Q: The target is a Bacteroidota toxin of the RelE/ParE family, from a type II toxin-antitoxin system: MEKVVKKVIYSSKFFNDLQTIYLYGYEALGSTIADIFQEKILHLTYGLSYQSYLYPECRHLATKTQIYRNIILDDYLIIYRIKSTKIKVLRVLHGSRKIKTIKAVKKIKTK

The starting binder is a nanobody, with both chains numbered sequentially: QVQLVESGGGSVQAGGSLRLSCAASGNIDSILNMGWFRQGPGKEREGVASIFRSLGTTYYTDSVKGRFTISQDNAKNTIYLQMNSLKPEDTAMYFCAGSELERIPGGSYSLVHYWGRGTQVTVSS

Folding the sequences together gives this model.
């Protein structure tokens, strides 16, 4: 049985976001809780290889084919983009971030 | 190169139990996460349970919480899935998987999955 999975790629900006979230959680709640939250973010993105259409479209990045989607985890949005053979995990942002910041996500390697 | 070998699948009546095993071999030091996935007839593949190797943190899909337990034996490079109180809707091909992040040019990373061939679990009423 052949399985069709998409390759998942993470942007460098996503890892900068992840570091920022980790530091915030470490300062507020300690390293154990920060580690667990970081692992949960990664765990959720690992599943995108085969269930990338499971999550809703990112409302601020509407397209005709609904290729920009997000996983909602607590107050955070994990924003990703679907291509024919690849998934790109673009950012992980607090949902209170300004709409301008969220809309700028589509500029990450679109050209 | 990583190889994953599943065992323990089979047929059982509803309410029964099965234990799946997945032995990992090869260059496994960079595997961050291992887990079990399943695909039922006419359904998309879904994650069932996973374990992060370093902290031992586990994650379960809601439909199996309280019934399935994932565990690891690092000395044998093996993970297990104890499946209790089995229901007909648990019938599926179960796949072992491992994941790692590979650095690629430009400061990006690629997720690499390793998959076993799957083992069938059939639960009859």
């Amino acid at each position: 049985m052949e399985k069709v999975v998409k390759k998942v790629i993470y942007s460098s900006k996503f890892f900068n976001d992840l570091q920022t979230i980790y530091l915030y959680g470490y300062e507020a709640l300690g390293s154990t809780i920060a580690d667990i939250f970081q692992e949960k973010i990664l765990h959720l993105t690992y599943g995108l290889s085969y269930q990338s259409y499971l999550y809703p479209e990112c409302r601020h990045l509407a397209t005709k084919t609904q290729i920009y989607r997000n996983i909602i985890l607590d107050d955070y949005l994990i924003i990703y983009r679907i291509k024919s053979t690849k998934i790109k995990v673009l950012r992980v942002l607090h949902g209170s971030r300004k709409i301008k910041t969220i809309k700028a996500v589509k500029k990450i390697k679109t050209k | 190169q990583v190889q994953l070998v599943e065992s323990g699948g089979g047929s059982v009546q509803a309410g029964g139990s099965l234990r799946l095993s997945c032995a990992a071999s090869g260059n496994i030091d960079s595997i961050l996460n291992m887990g079990w996935f399943r695909q039922g007839p006419g359904k998309e593949r879904e994650g069932v349970a996973s374990i992060f190797r370093s902290l031992g943190t586990t994650y379960y899909t809601d439909s199996v919480k309280g019934r399935f337990t994932i565990s690891q034996d690092n000395a044998k490079n093996t993970i297990y899935l104890q499946m209790n109180s089995l229901k007909p809707e648990d019938t599926a091909m179960y796949f072992c998987a491992g994941s790692e992040l590979e650095r690629i040019p430009g400061g990006s990373y690629s997720l690499v999955h390793y998959w076993g061939r799957g083992t069938q679990v059939t639960v009859s009423s």

Where do they meet?

A: The nanobody's CDR3 pairs with a target strand at V8 and Y10. CDR2 faces helical target residues E39 and H43, while CDR1, CDR3 and the framework share target Y46 and Y50. All structures and effects here come from computation, not experiment.

Q: Trial 1 combines F52V and Y59L in CDR2. Both rings rest against target H43, and F52 also meets E39. What happens?

A: The pair is predicted to diminish binding sharply, and no reliable complex emerges. Smaller side chains probably cover the helix poorly, though either mutation could be responsible.

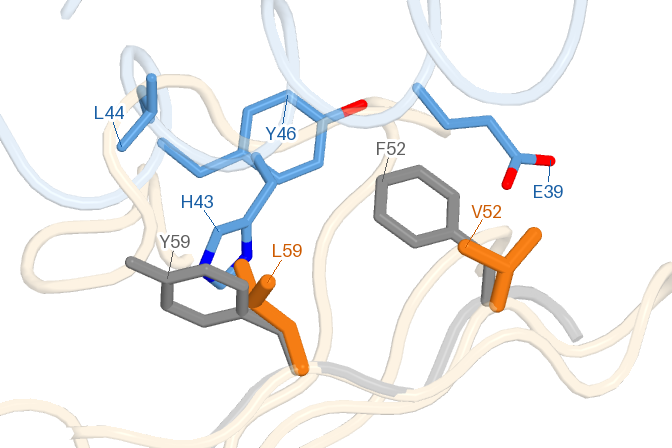
F52V and Y59L overlaid on the parent's pose near E39 and H43, with old side chains gray, new ones orange and target residues blue. Only one of the repeated predictions is pictured each time, with dashes for its possible hydrogen bonds; the description keeps to bonds found in a majority of the models.

Q: Trial 2 is L111Y. This CDR3 leucine makes a backbone hydrogen bond with target V8 and nestles against V8 and Y46.

A: The variant underperforms badly in silico, with its placement uncertain. Tyrosine may be too bulky for this spot between strand and helix.

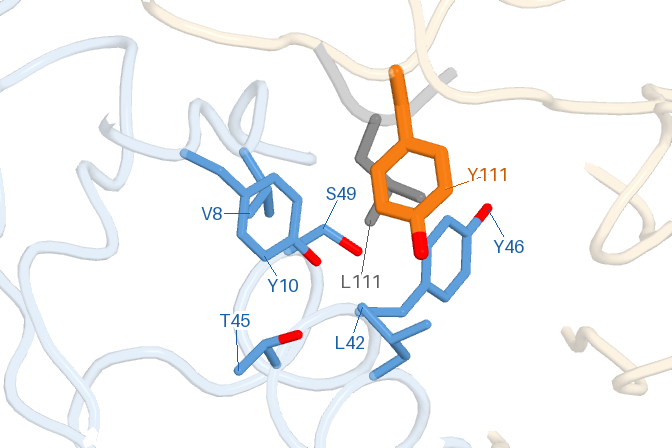
L111Y beside target V8, Y10 and Y46.

Q: Trial 3 pairs L55T with S110E. L55 leans on target E39, and S110 only grazes target K7, V8 and I9.

A: This design is predicted to bind much more tightly and becomes the parent sequence. T55 hydrogen-bonds to E39, while E110 lies against K7 and I9 and forms a salt bridge with K7. Binder E44 gains a salt bridge to target K3, although binder S50 and H113 lose their hydrogen bonds to the target. Both mutations give a charged residue a suitable partner, so either or both may help.

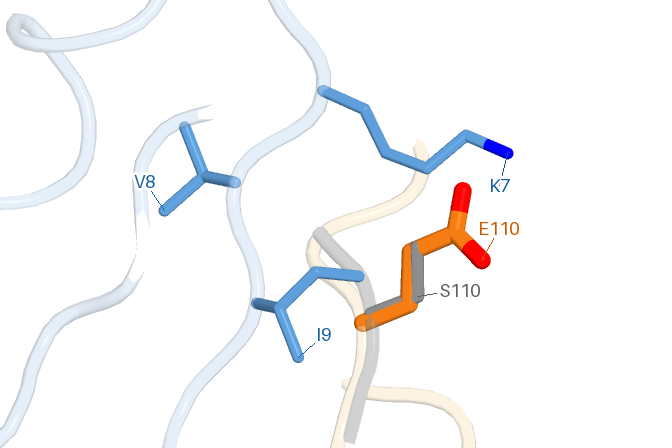
S110E with target K7, V8 and I9.

Q: What about G106T in trial 4? That CDR3 glycine just brushes target S12.

A: It is strongly disfavored by the calculation, which finds no convincing arrangement. The loop may need glycine's flexibility or small size.

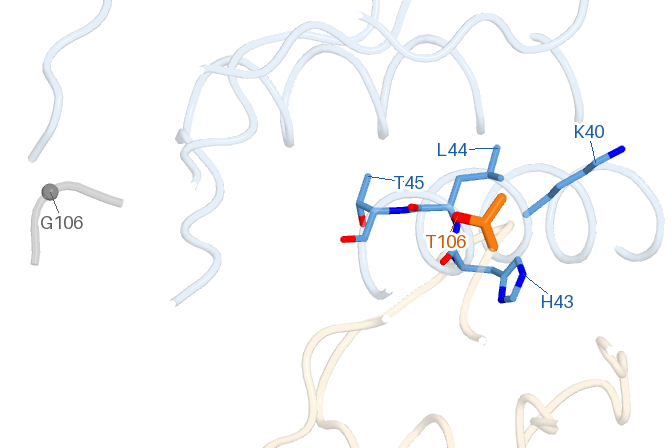
G106T overlaid on the parent's pose, with target K40, H43 and L44.

Q: Trial 5 makes F52K and S99W. F52 now spans target E39, H43 and Y46, and S99 touches Y46.

A: By the model, this variant is far less likely to bind. W99 still meets Y46, but K52 keeps only E39. Binder T55 loses E39 and F37 loses target Y50, despite small gains elsewhere. Removing the broad ring at 52 is a plausible cause, though tryptophan's bulk could contribute.

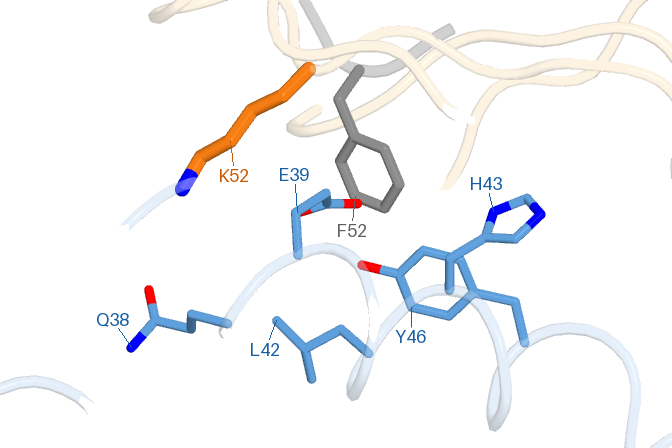
F52K near target E39, H43 and Y46.

Q: Trial 6 is Y109V. The tyrosine pairs its backbone with target Y10 and sets its ring against Y10 and F15.

A: Predicted binding drops steeply, and the model cannot place the nanobody with confidence. Valine is probably too short to cover that aromatic patch.

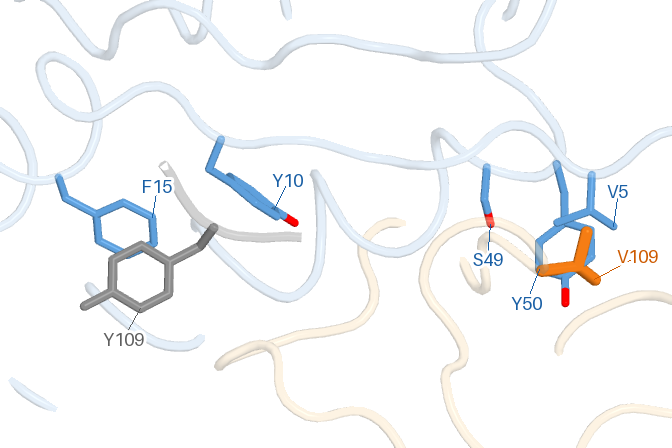
Y109V overlaid on the parent's pose, with target Y10 and F15.

Q: Trial 7 brings S108E. The serine skims target I9 through S12, and K88.

A: It outperforms the parent sequence in silico and replaces it. E108 settles against I9 and S11 and forms a salt bridge with K88. Its length and negative charge apparently engage a lysine that serine hardly reaches.

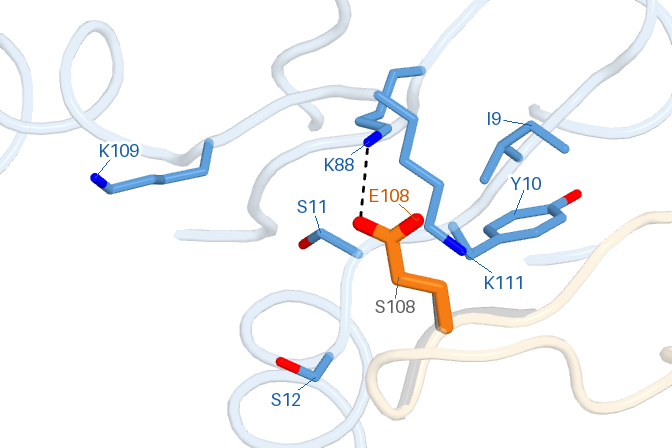
S108E among target I9, S11 and K88.

Q: And I31V in trial 8? This CDR1 residue has no lasting contact with the target.

A: Predicted binding is essentially unchanged, and the parent sequence stays. Valine makes no steady contact either, so the missing methyl group seems unimportant.

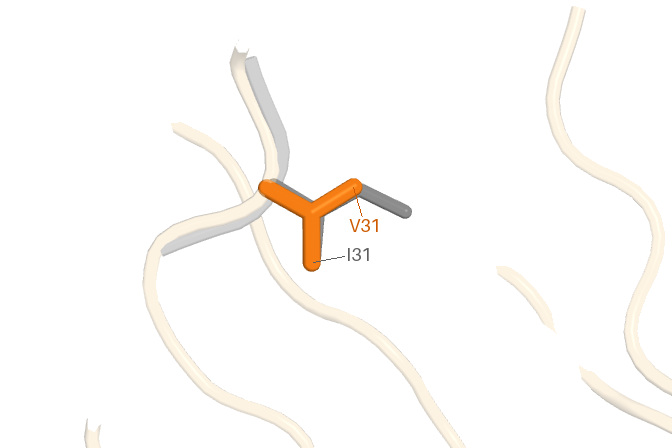
I31V, with no target residue near enough to draw.

Q: Trial 9 joins L101I and G106I. L101 sits against target Y10 and F15, and G106 lies lightly by S12.

A: The calculation heavily disfavors the pair and yields no dependable complex. Given G106T, losing the glycine could be enough, leaving the effect of L101I unknown.

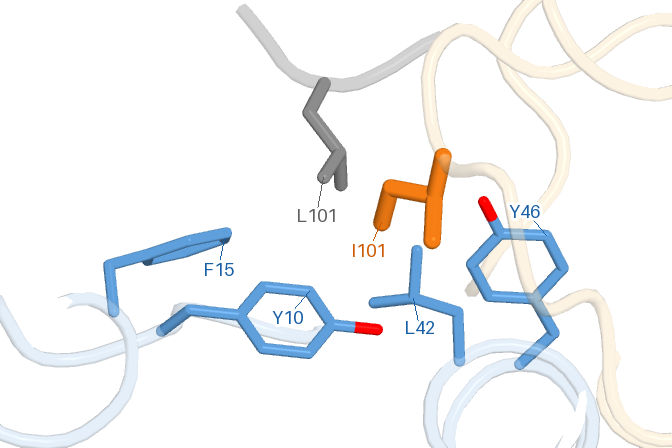
L101I overlaid on the parent's pose, near target Y10, F15 and L42.

Q: Trial 10 is N33E in CDR1, where the asparagine contacts target Y46.

A: It performs about equally in silico and is not kept. E33 retains Y46 and adds a hydrogen bond to target H43, but binder F52 loses touch with Y46. The gain and loss may cancel.

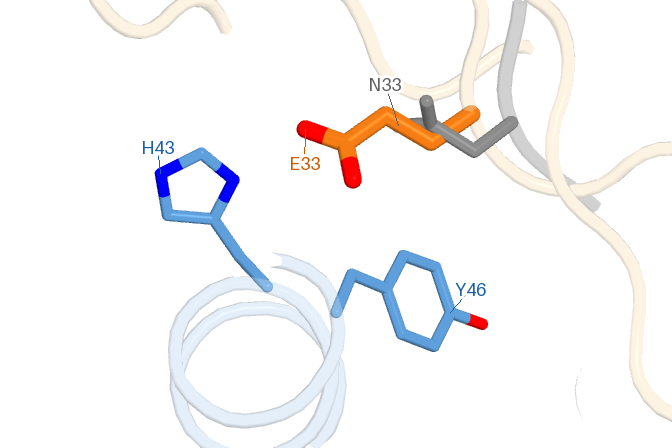
N33E with target H43 and Y46.

Q: Trial 11 has T57K and L101F. T57 hydrogen-bonds to target E39, and L101 covers target Y10 and F15.

A: Much weaker binding is predicted. K57 scarcely reaches E39, despite their opposite charges. F101 adds target L42, but binder L111 loses its side-chain contact with target V8. The lost hydrogen bond or crowding by the ring could be at fault.

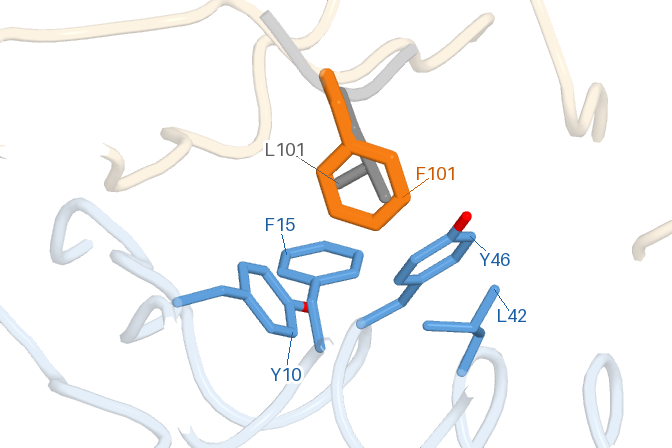
L101F amid target Y10, F15 and L42.

Q: Trial 12 makes Y59R and L111R. Y59 lies along target K40 and H43, and L111 against target V8 and Y46.

A: This variant falls far short of the parent sequence in silico. R59 keeps H43 and hydrogen-bonds to target Y55, but loses K40. R111 retains the backbone pairing and hydrogen-bonds to target Y10 and the L42 backbone, yet its side chain leaves V8. New polar bonds seem a poor trade for snug nonpolar contact.

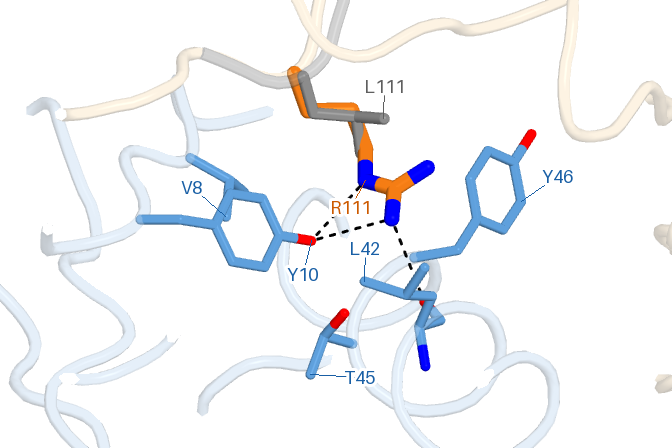
L111R near target V8, Y10, L42 and Y46.

Q: Trial 13 couples S50G with L111N. Binder S50 is in faint contact with target H43, and L111 again starts at V8 and Y46.

A: Binding is far less likely, by the model, and no trustworthy pose results. Asparagine is small and polar, so this fits a need for leucine's size and greasiness, although S50G may share the blame.

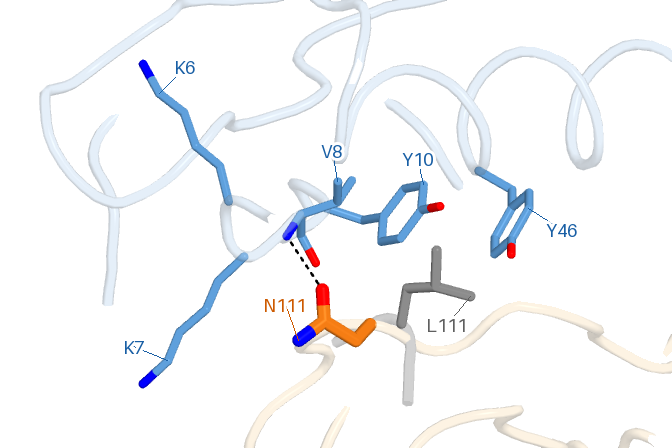
L111N beside target V8, Y10 and Y46.

Q: Trial 14 is T55G. The threonine both presses against target E39 and hydrogen-bonds to it.

A: The mutation is predicted to diminish binding. G55 still bonds to E39 through its backbone, and binder F52 picks up target L42, but threonine's side-chain contact is gone. That contact appears useful.

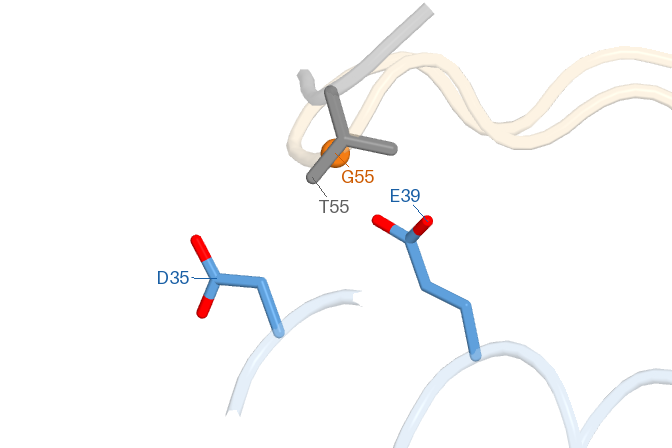
T55G near target D35 and E39.

Q: Trial 15 makes G106L and G107N. Both glycines have only glancing contact with target S12.

A: The variant underperforms by a wide margin in silico, with no clear binding mode. Every replacement of G106 so far has this result, suggesting a role in loop shape. G107N cannot be judged separately.

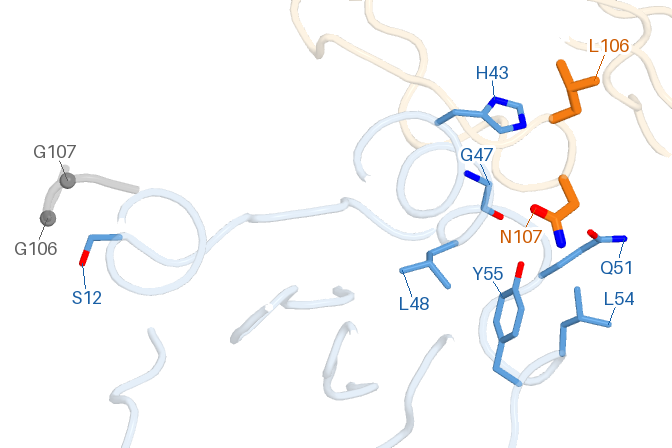
G106L and G107N overlaid on the parent's pose, with target S12, H43 and L54.

Q: Trial 16 is Y109F. Here the tyrosine has its backbone bond to target Y10 and its ring on F15.

A: The calculation neither favors nor disfavors it appreciably, so tyrosine stays. Phenylalanine preserves both contacts, suggesting that the ring matters and the hydroxyl is dispensable.

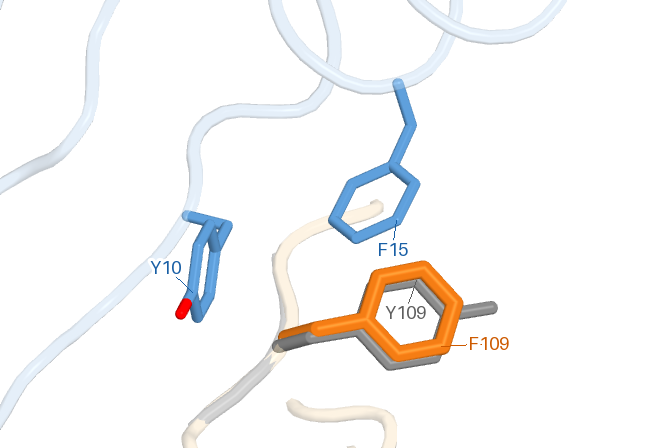
Y109F with target Y10 and F15.

Q: Trial 17 combines S50T and T55S. S50 is marginally in reach of target H43, and T55 holds target E39.

A: This design is predicted to bind more weakly. T50 remains marginal, and binder F52 loses target Y46. S55 keeps the hydrogen bond but not the close fit against E39. As with T55G, threonine's methyl group may be missed, though S50T could also matter.

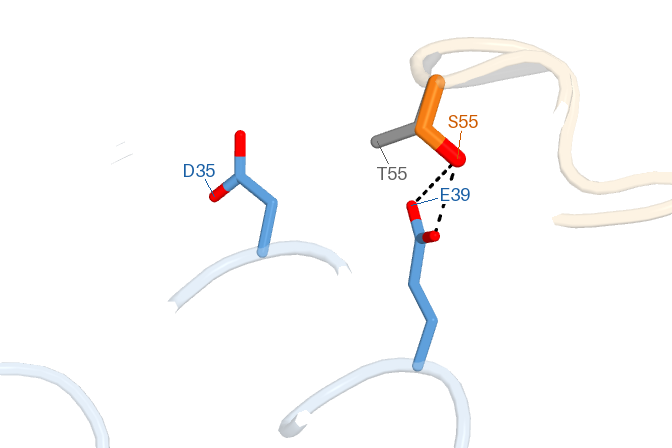
T55S beside target D35 and E39.

Q: Trial 18 revisits N33E, together with S99K. Both original residues touch target Y46.

A: The pair is predicted to boost binding and gives the new parent sequence. E33 hydrogen-bonds to target H43, and both new residues contact Y46. Since N33E alone is neutral, the gain points to S99K, at least in this company. Lysine might lie better along the ring or balance E33's charge, but the contacts do not settle it.

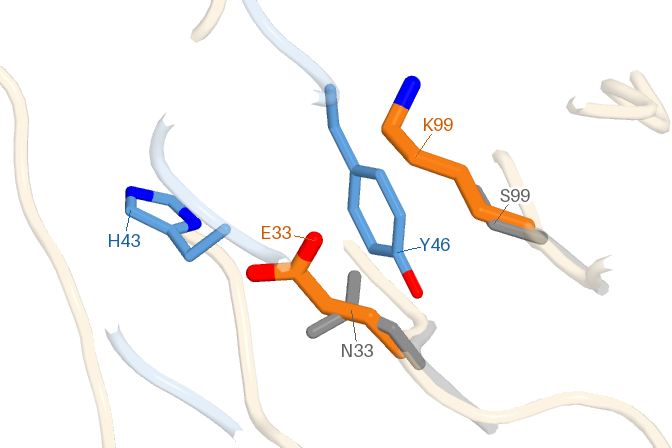
N33E and S99K with target H43 and Y46.

Q: Trial 19 pairs L101D with Y109L. Both original side chains rest on target Y10 and F15.

A: The calculation strongly disfavors this variant. L109 keeps the backbone bond and both contacts, whereas D101 loses F15 and only skirts target Y10, L42 and Y46. A charge in this hydrophobic patch is the likely problem, though losing the ring at 109 may add to it.

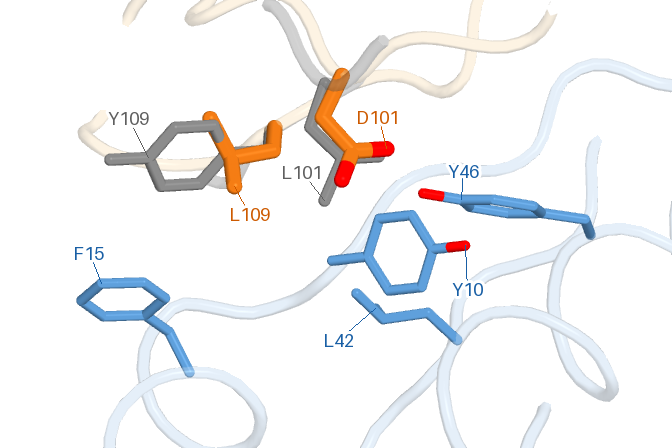
L101D and Y109L near target Y10, F15, L42 and Y46.

Q: Which design is best overall?

A: The one from trial 18, carrying N33E, L55T, S99K, S108E and S110E. It is predicted to bind much more tightly than the start, with a confidently modelled interface: QVQLVESGGGSVQAGGSLRLSCAASGNIDSILEMGWFRQGPGKEREGVASIFRSTGTTYYTDSVKGRFTISQDNAKNTIYLQMNSLKPEDTAMYFCAGKELERIPGGEYELVHYWGRGTQVTVSS

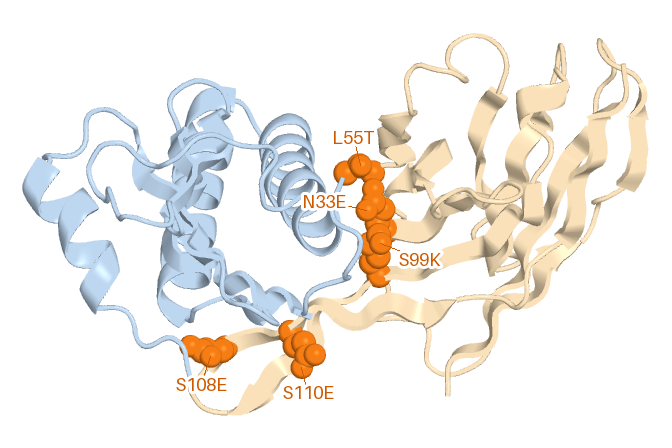
The whole final complex, with the target pale blue, the binder pale orange and the mutated side chains as orange spheres.

Q: What does this target want from a binder?

A: The predictions favor a CDR3 that pairs its backbone with target V8 and Y10, with leucine at 111, an aromatic ring at 109 and leucine retained at 101 to cover the hydrophobic surface. Glutamates at 108 and 110 suit target K88 and K7. Along the helix, they favor keeping binder F52 and Y59 over target H43, threonines at 55 and 57 by target E39, and E33 with K99 at target Y46.

They disfavor replacing G106, enlarging L111, or shrinking 109 to valine or 55 to glycine. Designs that put polar or charged residues at 52, 101 or 111 also fare poorly, though each carries a second mutation.